# Minibinder swaps against a Lactobacillus methyltransferase

A tyrosine on one of the target's strands stood out at this site, offering both an aromatic face and a hydrogen-bonding hydroxyl. The target was methylated-DNA--[protein]-cysteine S-methyltransferase from Lactobacillus, and the binder was a helical protein of 76 residues. All structures were computer models, and effects on binding were predicted from them rather than measured.

Target sequence: MADVFYYDYVTIKPWTYFLAITDKGLSYVGLKGDEASPIFSYYPNRMLLHDPKRLAPYTQQLKEYFAGKRHYFDVPIDISEFGTPFQRSVLQIVAKVPYGSTVSYGDITSSLDSARSVRAVAHAIALNPVLIFIPCHRIIMANGMIGGYRLGSKEKARLLNLEKSYLHDNS

Starting binder: ETELERRLKFLRRDFLFLREYLKYTKKPSEEAKEKVDKQYKIVLEINVDEITKEELKEYERVLRKHVKELKKEAAQ

The predicted pose of the binder on its target:
């Protein structure tokens, strides 16, 4: 069955973000592409409709996050059509990592009731379709090195520094 | 950028996305492709200085009608 994704863009320098939702919640967060959206590599064969009203709760919360005014998102996430059951279970654990905290890939692996390797877990995390709202930027290497990120390690570091700077204001 | 300019930009972008969808659909009807292509050509030729908000809203409604029809076909 072909589903309709509703989308909007939100510009928060230096990037323009592309957000897409289903009826059940947020399914994709990435950067604006040129003419076509990279969402099709995650969810092929989907119709896209621009709908800023439907997207408003999601785009507003993202703006608040970057302004340092929001530490937790309270909008629904829908990755039900993404990936494998294992990959979704990994991302569900990642979603629970608190603002301003980091954990290792090994910590995520230990939280799973699975015989899968840290490498398989890291791959699942790298495939995260819902950046920021599923906070894969909070997952770092055991030796303290940041590791990779879909938008690059420089952006991952920027997100971690943002959270560090605003966590202190309320702690 | 005016409200009409912004809405026309997104209307055009949504038609581009709909054409992309039709490329990847396993058995898109040629009738559906022709309808979408015709509407896209019309929307590309709109001069934003010569339309009203109500006229643009009608083009937006036509797009959503296409999506609804294609959604029904995909469910069959």

The tyrosine, target Tyr7, lay near the strand running from Arg46 to His50. The binder's first helix crossed both and reached Phe40 on a target helix, while Leu63, Val67 and Leu70 of its third helix covered target Met47 and Leu49. Each mutant was made from the working design, the best so far, and compared with it.

1. D14H/L18W changed two first-helix residues. Binder Asp14 had hydrogen-bonded to target Tyr7 and the His50 backbone and touched Leu49, while binder Leu18 lay against target Met47. The predicted effect was much weaker binding. The mutant could not be placed reliably on the target. Both new side chains were bulkier and may have crowded the strands, and histidine would not reproduce a carboxylate's hydrogen bonds.

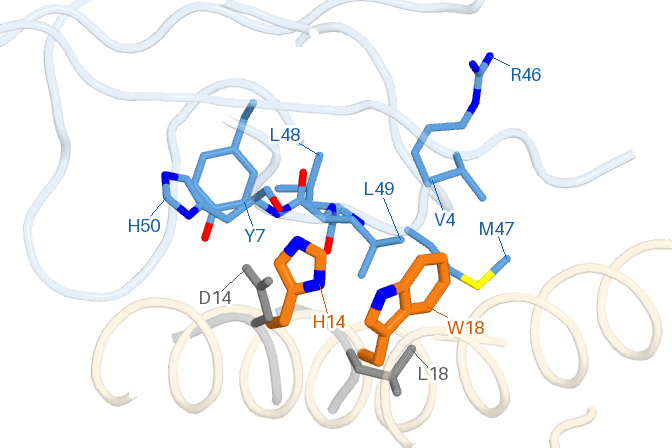
D14H/L18W near target Tyr7, Met47 and His50, with old side chains in gray, new ones in orange and target residues in blue. Here and below, any dashes link polar atoms that lie close in one sampled model; the description keeps to bonds found in a majority of the models.

2. F10L/T25N replaced binder Phe10, which rested against target Tyr7, Tyr9 and His50, and Thr25, a loop residue that grazed target Asn45. This mutant was expected to bind far worse. Leu10 kept Tyr9 and His50 but lost Tyr7, and Asn25 made no lasting contact. A flat ring may suit this aromatic cluster better than leucine, though the loop swap could also have contributed.

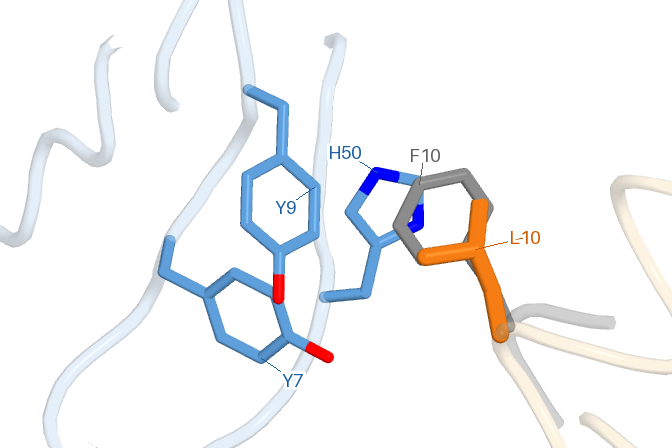
F10L beside target Tyr7, Tyr9 and His50.

3. E20Q/Y21R altered neighbors on the first helix. Binder Glu20 had leaned on target Phe40, and binder Tyr21 had covered target Asn45, Arg46 and Met47. Introduced together, the swaps were a large predicted setback. No dependable binding mode emerged. Arginine removed a ring and brought positive charge near target Arg46, plausibly a greater disturbance than the glutamine.

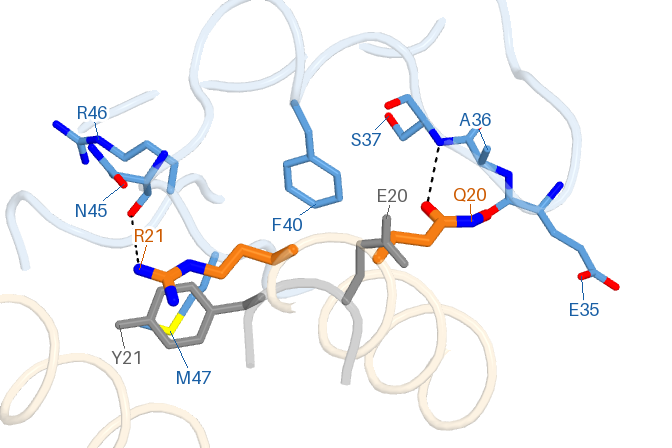
E20Q/Y21R with target Phe40, Asn45, Arg46 and Met47.

4. F10M/F17P removed two binder rings: Phe10 from the aromatic cluster, and Phe17 from among target Tyr7, Ser37, Phe40 and Leu48. The expected effect was that binding got much weaker. The models left the binder's position uncertain. Proline lacks the backbone NH that a helix needs, so it may have distorted the main binding helix as well as vacating a hydrophobic site.

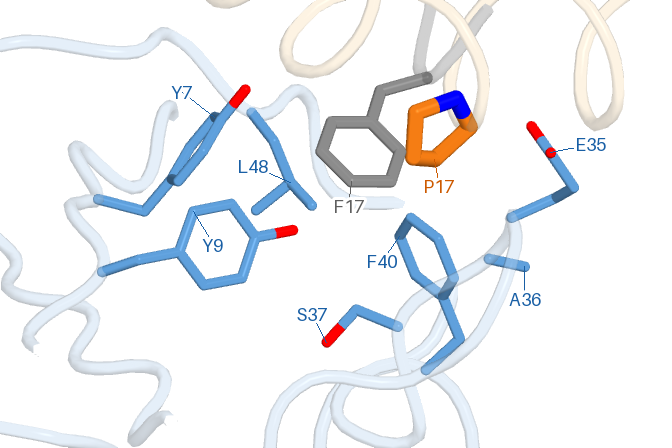
F17P among target Tyr7, Ser37, Phe40 and Leu48.

5. Y24P/L70M exchanged binder Tyr24, which brushed target Asn45 from the end of the first helix, and Leu70, which touched target Met47 from the third. The mutant was predicted to bind far worse, and no trustworthy complex was obtained. So faint a contact at position 24 hardly explained this. Proline may have disturbed the helix end, or flexible methionine may have fitted less snugly than leucine.

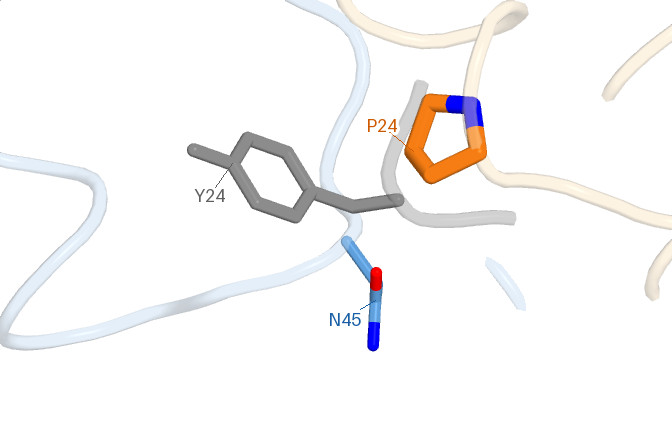
Y24P near target Asn45.

6. F10M/L18F took the ring from binder position 10, beside target Tyr7, Tyr9 and His50, and added one at position 18, over target Met47. In this binder the pair was a major setback for modelled binding. Its placement was again unresolved. Methionine offered no flat face to the cluster, and phenylalanine, like tryptophan before it, may have been too large for position 18.

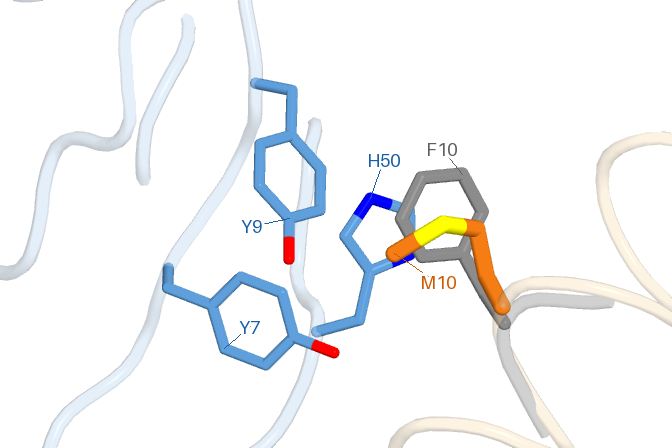
F10M beside target Tyr7, Tyr9 and His50.

7. D14N/A74G turned binder Asp14, the hydrogen-bond partner of target Tyr7 and His50, into an amide, and trimmed Ala74, which only skimmed target Ala2. The predicted result was far weaker binding, with no well-defined complex. Asparagine has nearly aspartate's shape but trades one acceptor oxygen for a donor group, suggesting that the carboxylate itself mattered. Glycine could also have loosened the third helix.

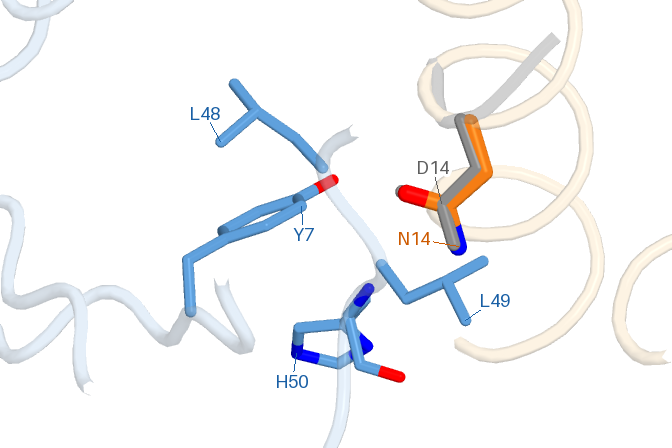
D14N with target Tyr7, Leu49 and His50.

8. F10Y/D14N added a hydroxyl to the binder ring facing target Tyr7, Tyr9 and His50, and again neutralized the aspartate bridging Tyr7 and the His50 backbone. This mutant was expected to bind much worse. It could not be docked with any certainty. Two poor results now shared Asn14, which pointed toward the missing carboxylate and said little about Tyr10.

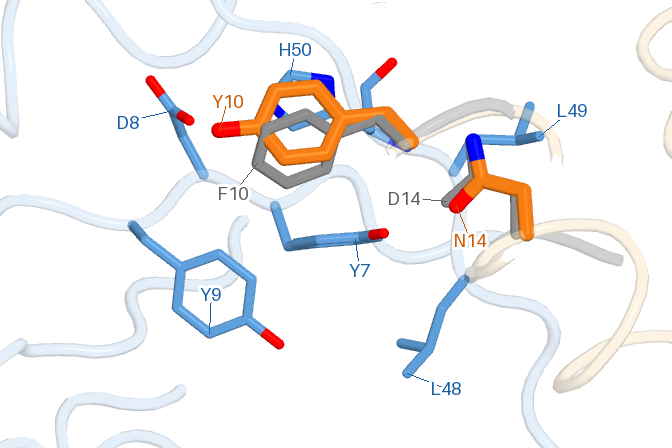
F10Y/D14N around target Tyr7, Tyr9 and His50.

9. Y21L/L70F changed two binder residues that touched target Met47, with Tyr21 also reaching Asn45 and Arg46. Together they were a severe setback for predicted binding. The models gave no credible arrangement of the two chains. Leucine may have been too short to cover the tyrosine's patch, and a ring at position 70 may have crowded Met47.

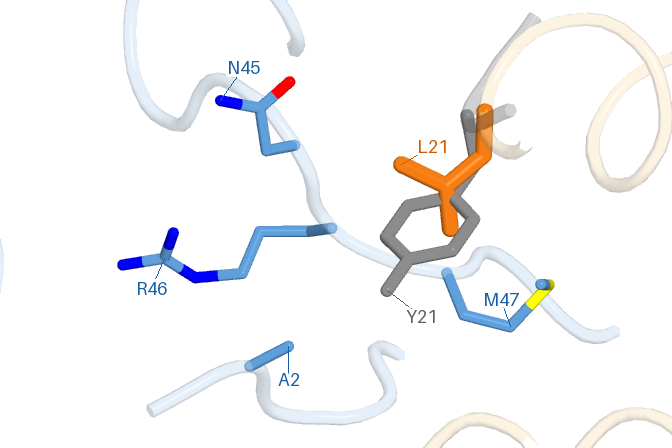
Y21L near target Asn45, Arg46 and Met47.

10. Y21R/A74V replaced binder Tyr21, over target Asn45 to Met47, and Ala74, at the fringe near target Ala2. The computed effect was much weaker binding, and the binder's location was unclear. Arg21 had now fared badly with two different partners, consistent with a preference for a ring there, although valine is also a poorer helix former than alanine.

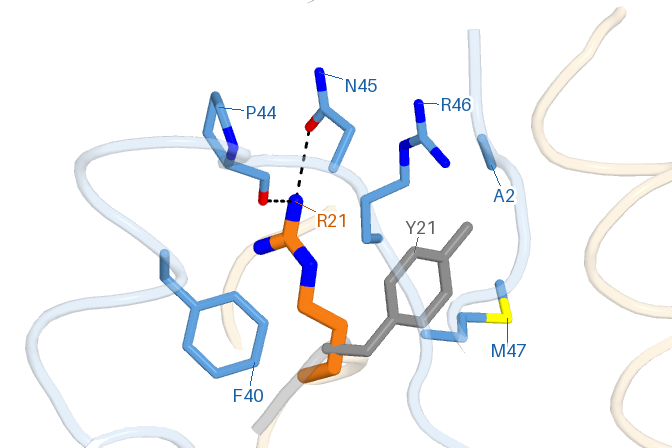
Y21R with target Phe40, Asn45, Arg46 and Met47.

11. F17L/K71V swapped binder Phe17, set among target Tyr7, Ser37, Phe40 and Leu48, and Lys71, in light contact with target Ala2, Val4 and Met47. The mutant was predicted to bind worse, though the drop was smaller than the earlier ones. Leu17 kept Phe40 and Leu48 and gained Ala36, but lost Tyr7 and Ser37. Val71 remained marginal, and binder Glu20 left Phe40. Leucine seemed to preserve part of the hydrophobic fit without the ring's reach.

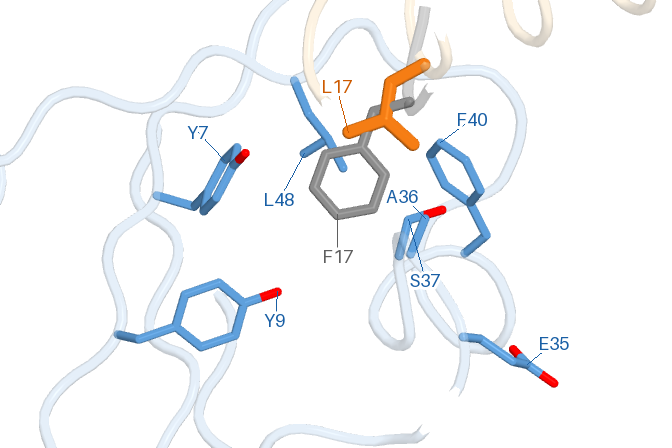
F17L among target Tyr7, Ala36, Phe40 and Leu48.

12. F10V/K71I put β-branched residues in place of binder Phe10, in the target's aromatic cluster, and Lys71, at the edge near target Met47. The pair was a large setback for expected binding. Val10 reached only His50, while Ile71 met target Met1 and Met47. Binder Asp14 lost its packing against Leu49 and His50, and Phe40 lost binder Phe17 but gained Tyr21. Shrinking position 10 may have let the helix shift, a cost the new contacts did not offset.

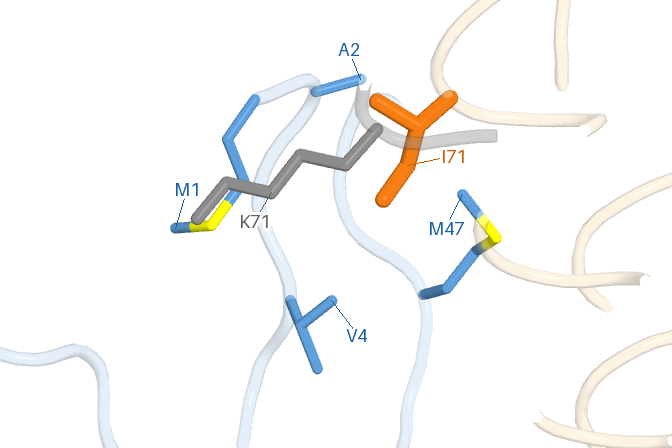
K71I near target Met1, Ala2, Val4 and Met47.

13. F10Y/Y21W altered the binder rings at target Tyr7, Tyr9 and His50 and at target Asn45, Arg46 and Met47. The predicted effect was stronger binding, and this mutant became the working design. Trp21 kept Arg46 and Met47, exchanged Asn45 for Phe40, and hydrogen-bonded to the Pro44 backbone. Tyr10 kept Tyr9 and His50 but lost Tyr7, so that contact alone was apparently not decisive. Binder Lys71 gained target Asp3, and Phe17 lost Ser37. The indole's broad face and NH donor offered a plausible explanation, but neither swap was tested alone.

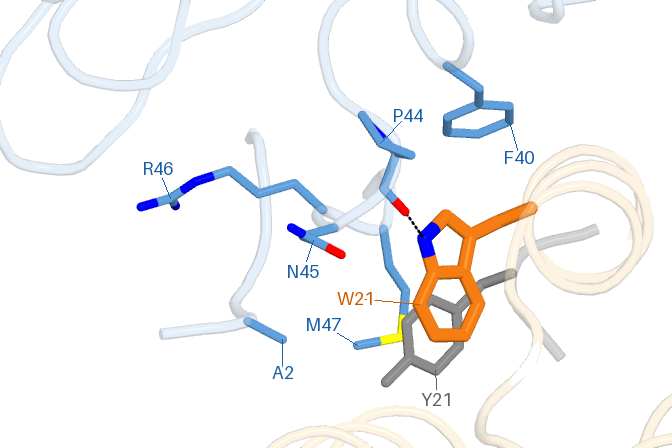
Y21W with target Phe40, Pro44, Arg46 and Met47.

14. F17N/D37E changed binder Phe17, now against target Tyr7 and Leu48, and binder Asp37, a second-helix residue with no persistent target contact. The mutant was predicted to bind far worse than the new working design. Asn17 touched only Leu48, and Glu37 stayed out of the interface. A small polar amide was probably a poor substitute for a ring between these side chains.

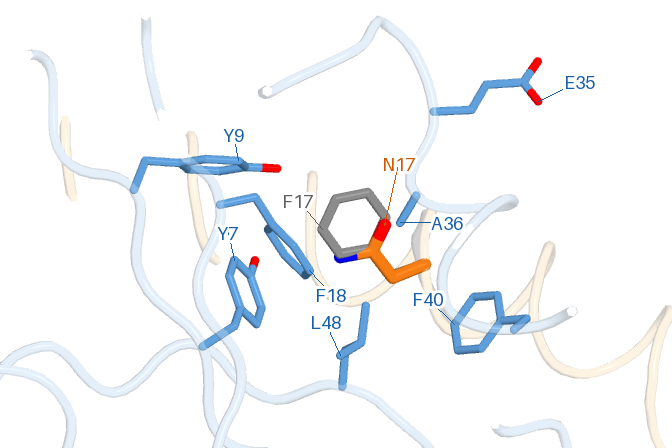
F17N near target Tyr7 and Leu48.

15. D14L/E20Y replaced two binder acids. Asp14 still hydrogen-bonded to target Tyr7 and the His50 backbone, while Glu20 touched target Phe40 and lay near the like-charged Glu35. The swaps were a major setback for predicted binding. No convincing complex was found. Leucine's side chain could make neither hydrogen bond, which probably outweighed any relief of repulsion, though the bulk of Tyr20 may also have hurt.

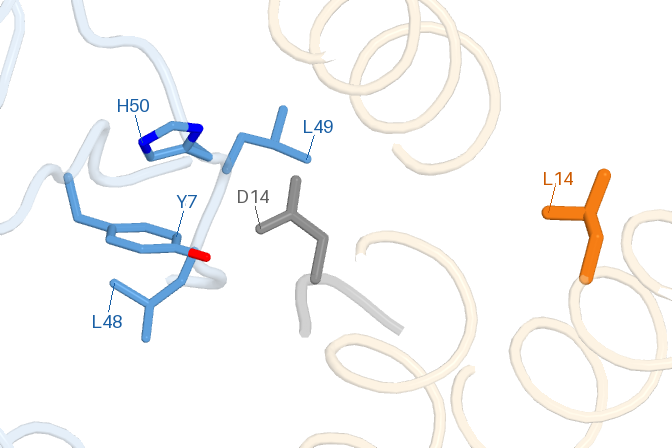
D14L with target Tyr7, Leu49 and His50.

16. R6Y/L16K changed two first-helix residues: binder Arg6, which just reached target His50, and Leu16, which had no regular target partner. The expected effect was much stronger binding, and both swaps joined Tyr10 and Trp21 in the working design. Tyr6 settled against His50, Lys16 hydrogen-bonded to the backbone of target Asp34, and binder Tyr10 regained Tyr7. The new ring seemed to extend the aromatic cluster, and lysine's charge suited a loop bearing Asp34 and Glu35. Their separate shares were unknown.

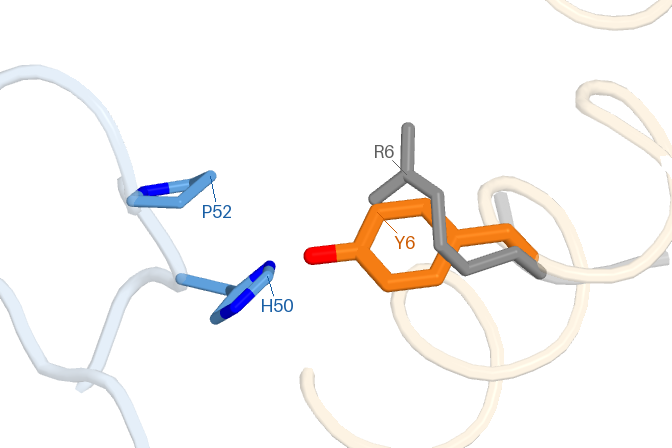
R6Y beside target His50 and Pro52.

17. F17N/E45G replaced binder Phe17, by then touching target Tyr7, Ala36 and Leu48, and binder Glu45, on the second helix and clear of the target. This mutant was predicted to bind much worse. Asn17 only grazed Tyr7 and Leu48, and Gly45 made no stable contact. Binder Trp21 gained contacts with target Asn45 and Arg46, including a backbone hydrogen bond, but Lys16 lost its bond to Asp34 and Glu20 left Glu35. The ring's removal may have reseated the helix, although glycine could also have weakened the fold.

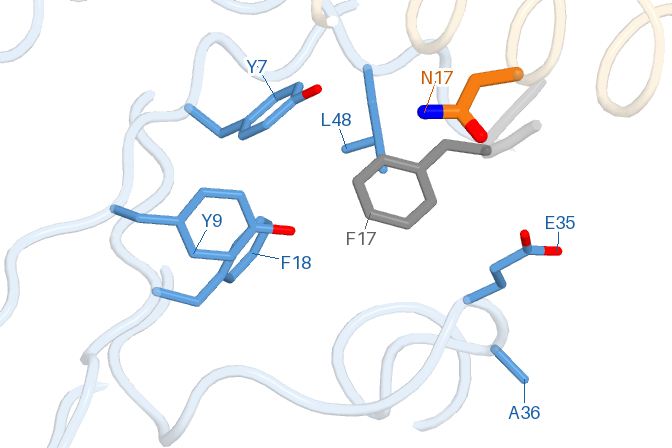
F17N near target Tyr7, Ala36 and Leu48.

The best design overall was mutant 16, carrying R6Y/F10Y/L16K/Y21W. It was predicted to bind far better than the starting binder, and its interface was modelled with confidence.

Final binder: ETELEYRLKYLRRDFKFLREWLKYTKKPSEEAKEKVDKQYKIVLEINVDEITKEELKEYERVLRKHVKELKKEAAQ

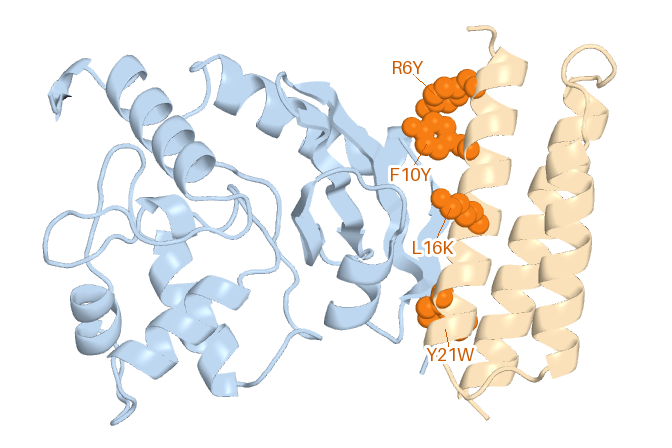
The final complex, with the target in pale blue, the binder in pale orange and side chains that differ from the start as orange spheres.

For this target, the predictions favored a first helix with aromatic residues spaced along one face. These were tyrosine at binder position 6 against target His50, a ring at 10 against Tyr7, Tyr9 and His50, phenylalanine at 17 between Tyr7 and Leu48, and tryptophan at 21 against Phe40 and Met47 with a hydrogen bond to Pro44. Among the rings, they favored aspartate at 14 to link Tyr7 and the His50 backbone, and lysine at 16 to reach the Asp34 backbone. Binder Leu18, Leu63, Val67 and Leu70 supplied aliphatic cover for target Met47 and Leu49. In the final model, binder Glu20 and Tyr24 also met target Phe40, and Lys71 formed a salt bridge with Asp3.

The predictions disfavored non-aromatic residues at binder positions 10, 17 and 21, every tested replacement of Asp14, rings at 18 or 70, and proline in the first helix. Because all swaps came in pairs, the preferences seen repeatedly, at 10, 14, 17 and 21, were the best supported.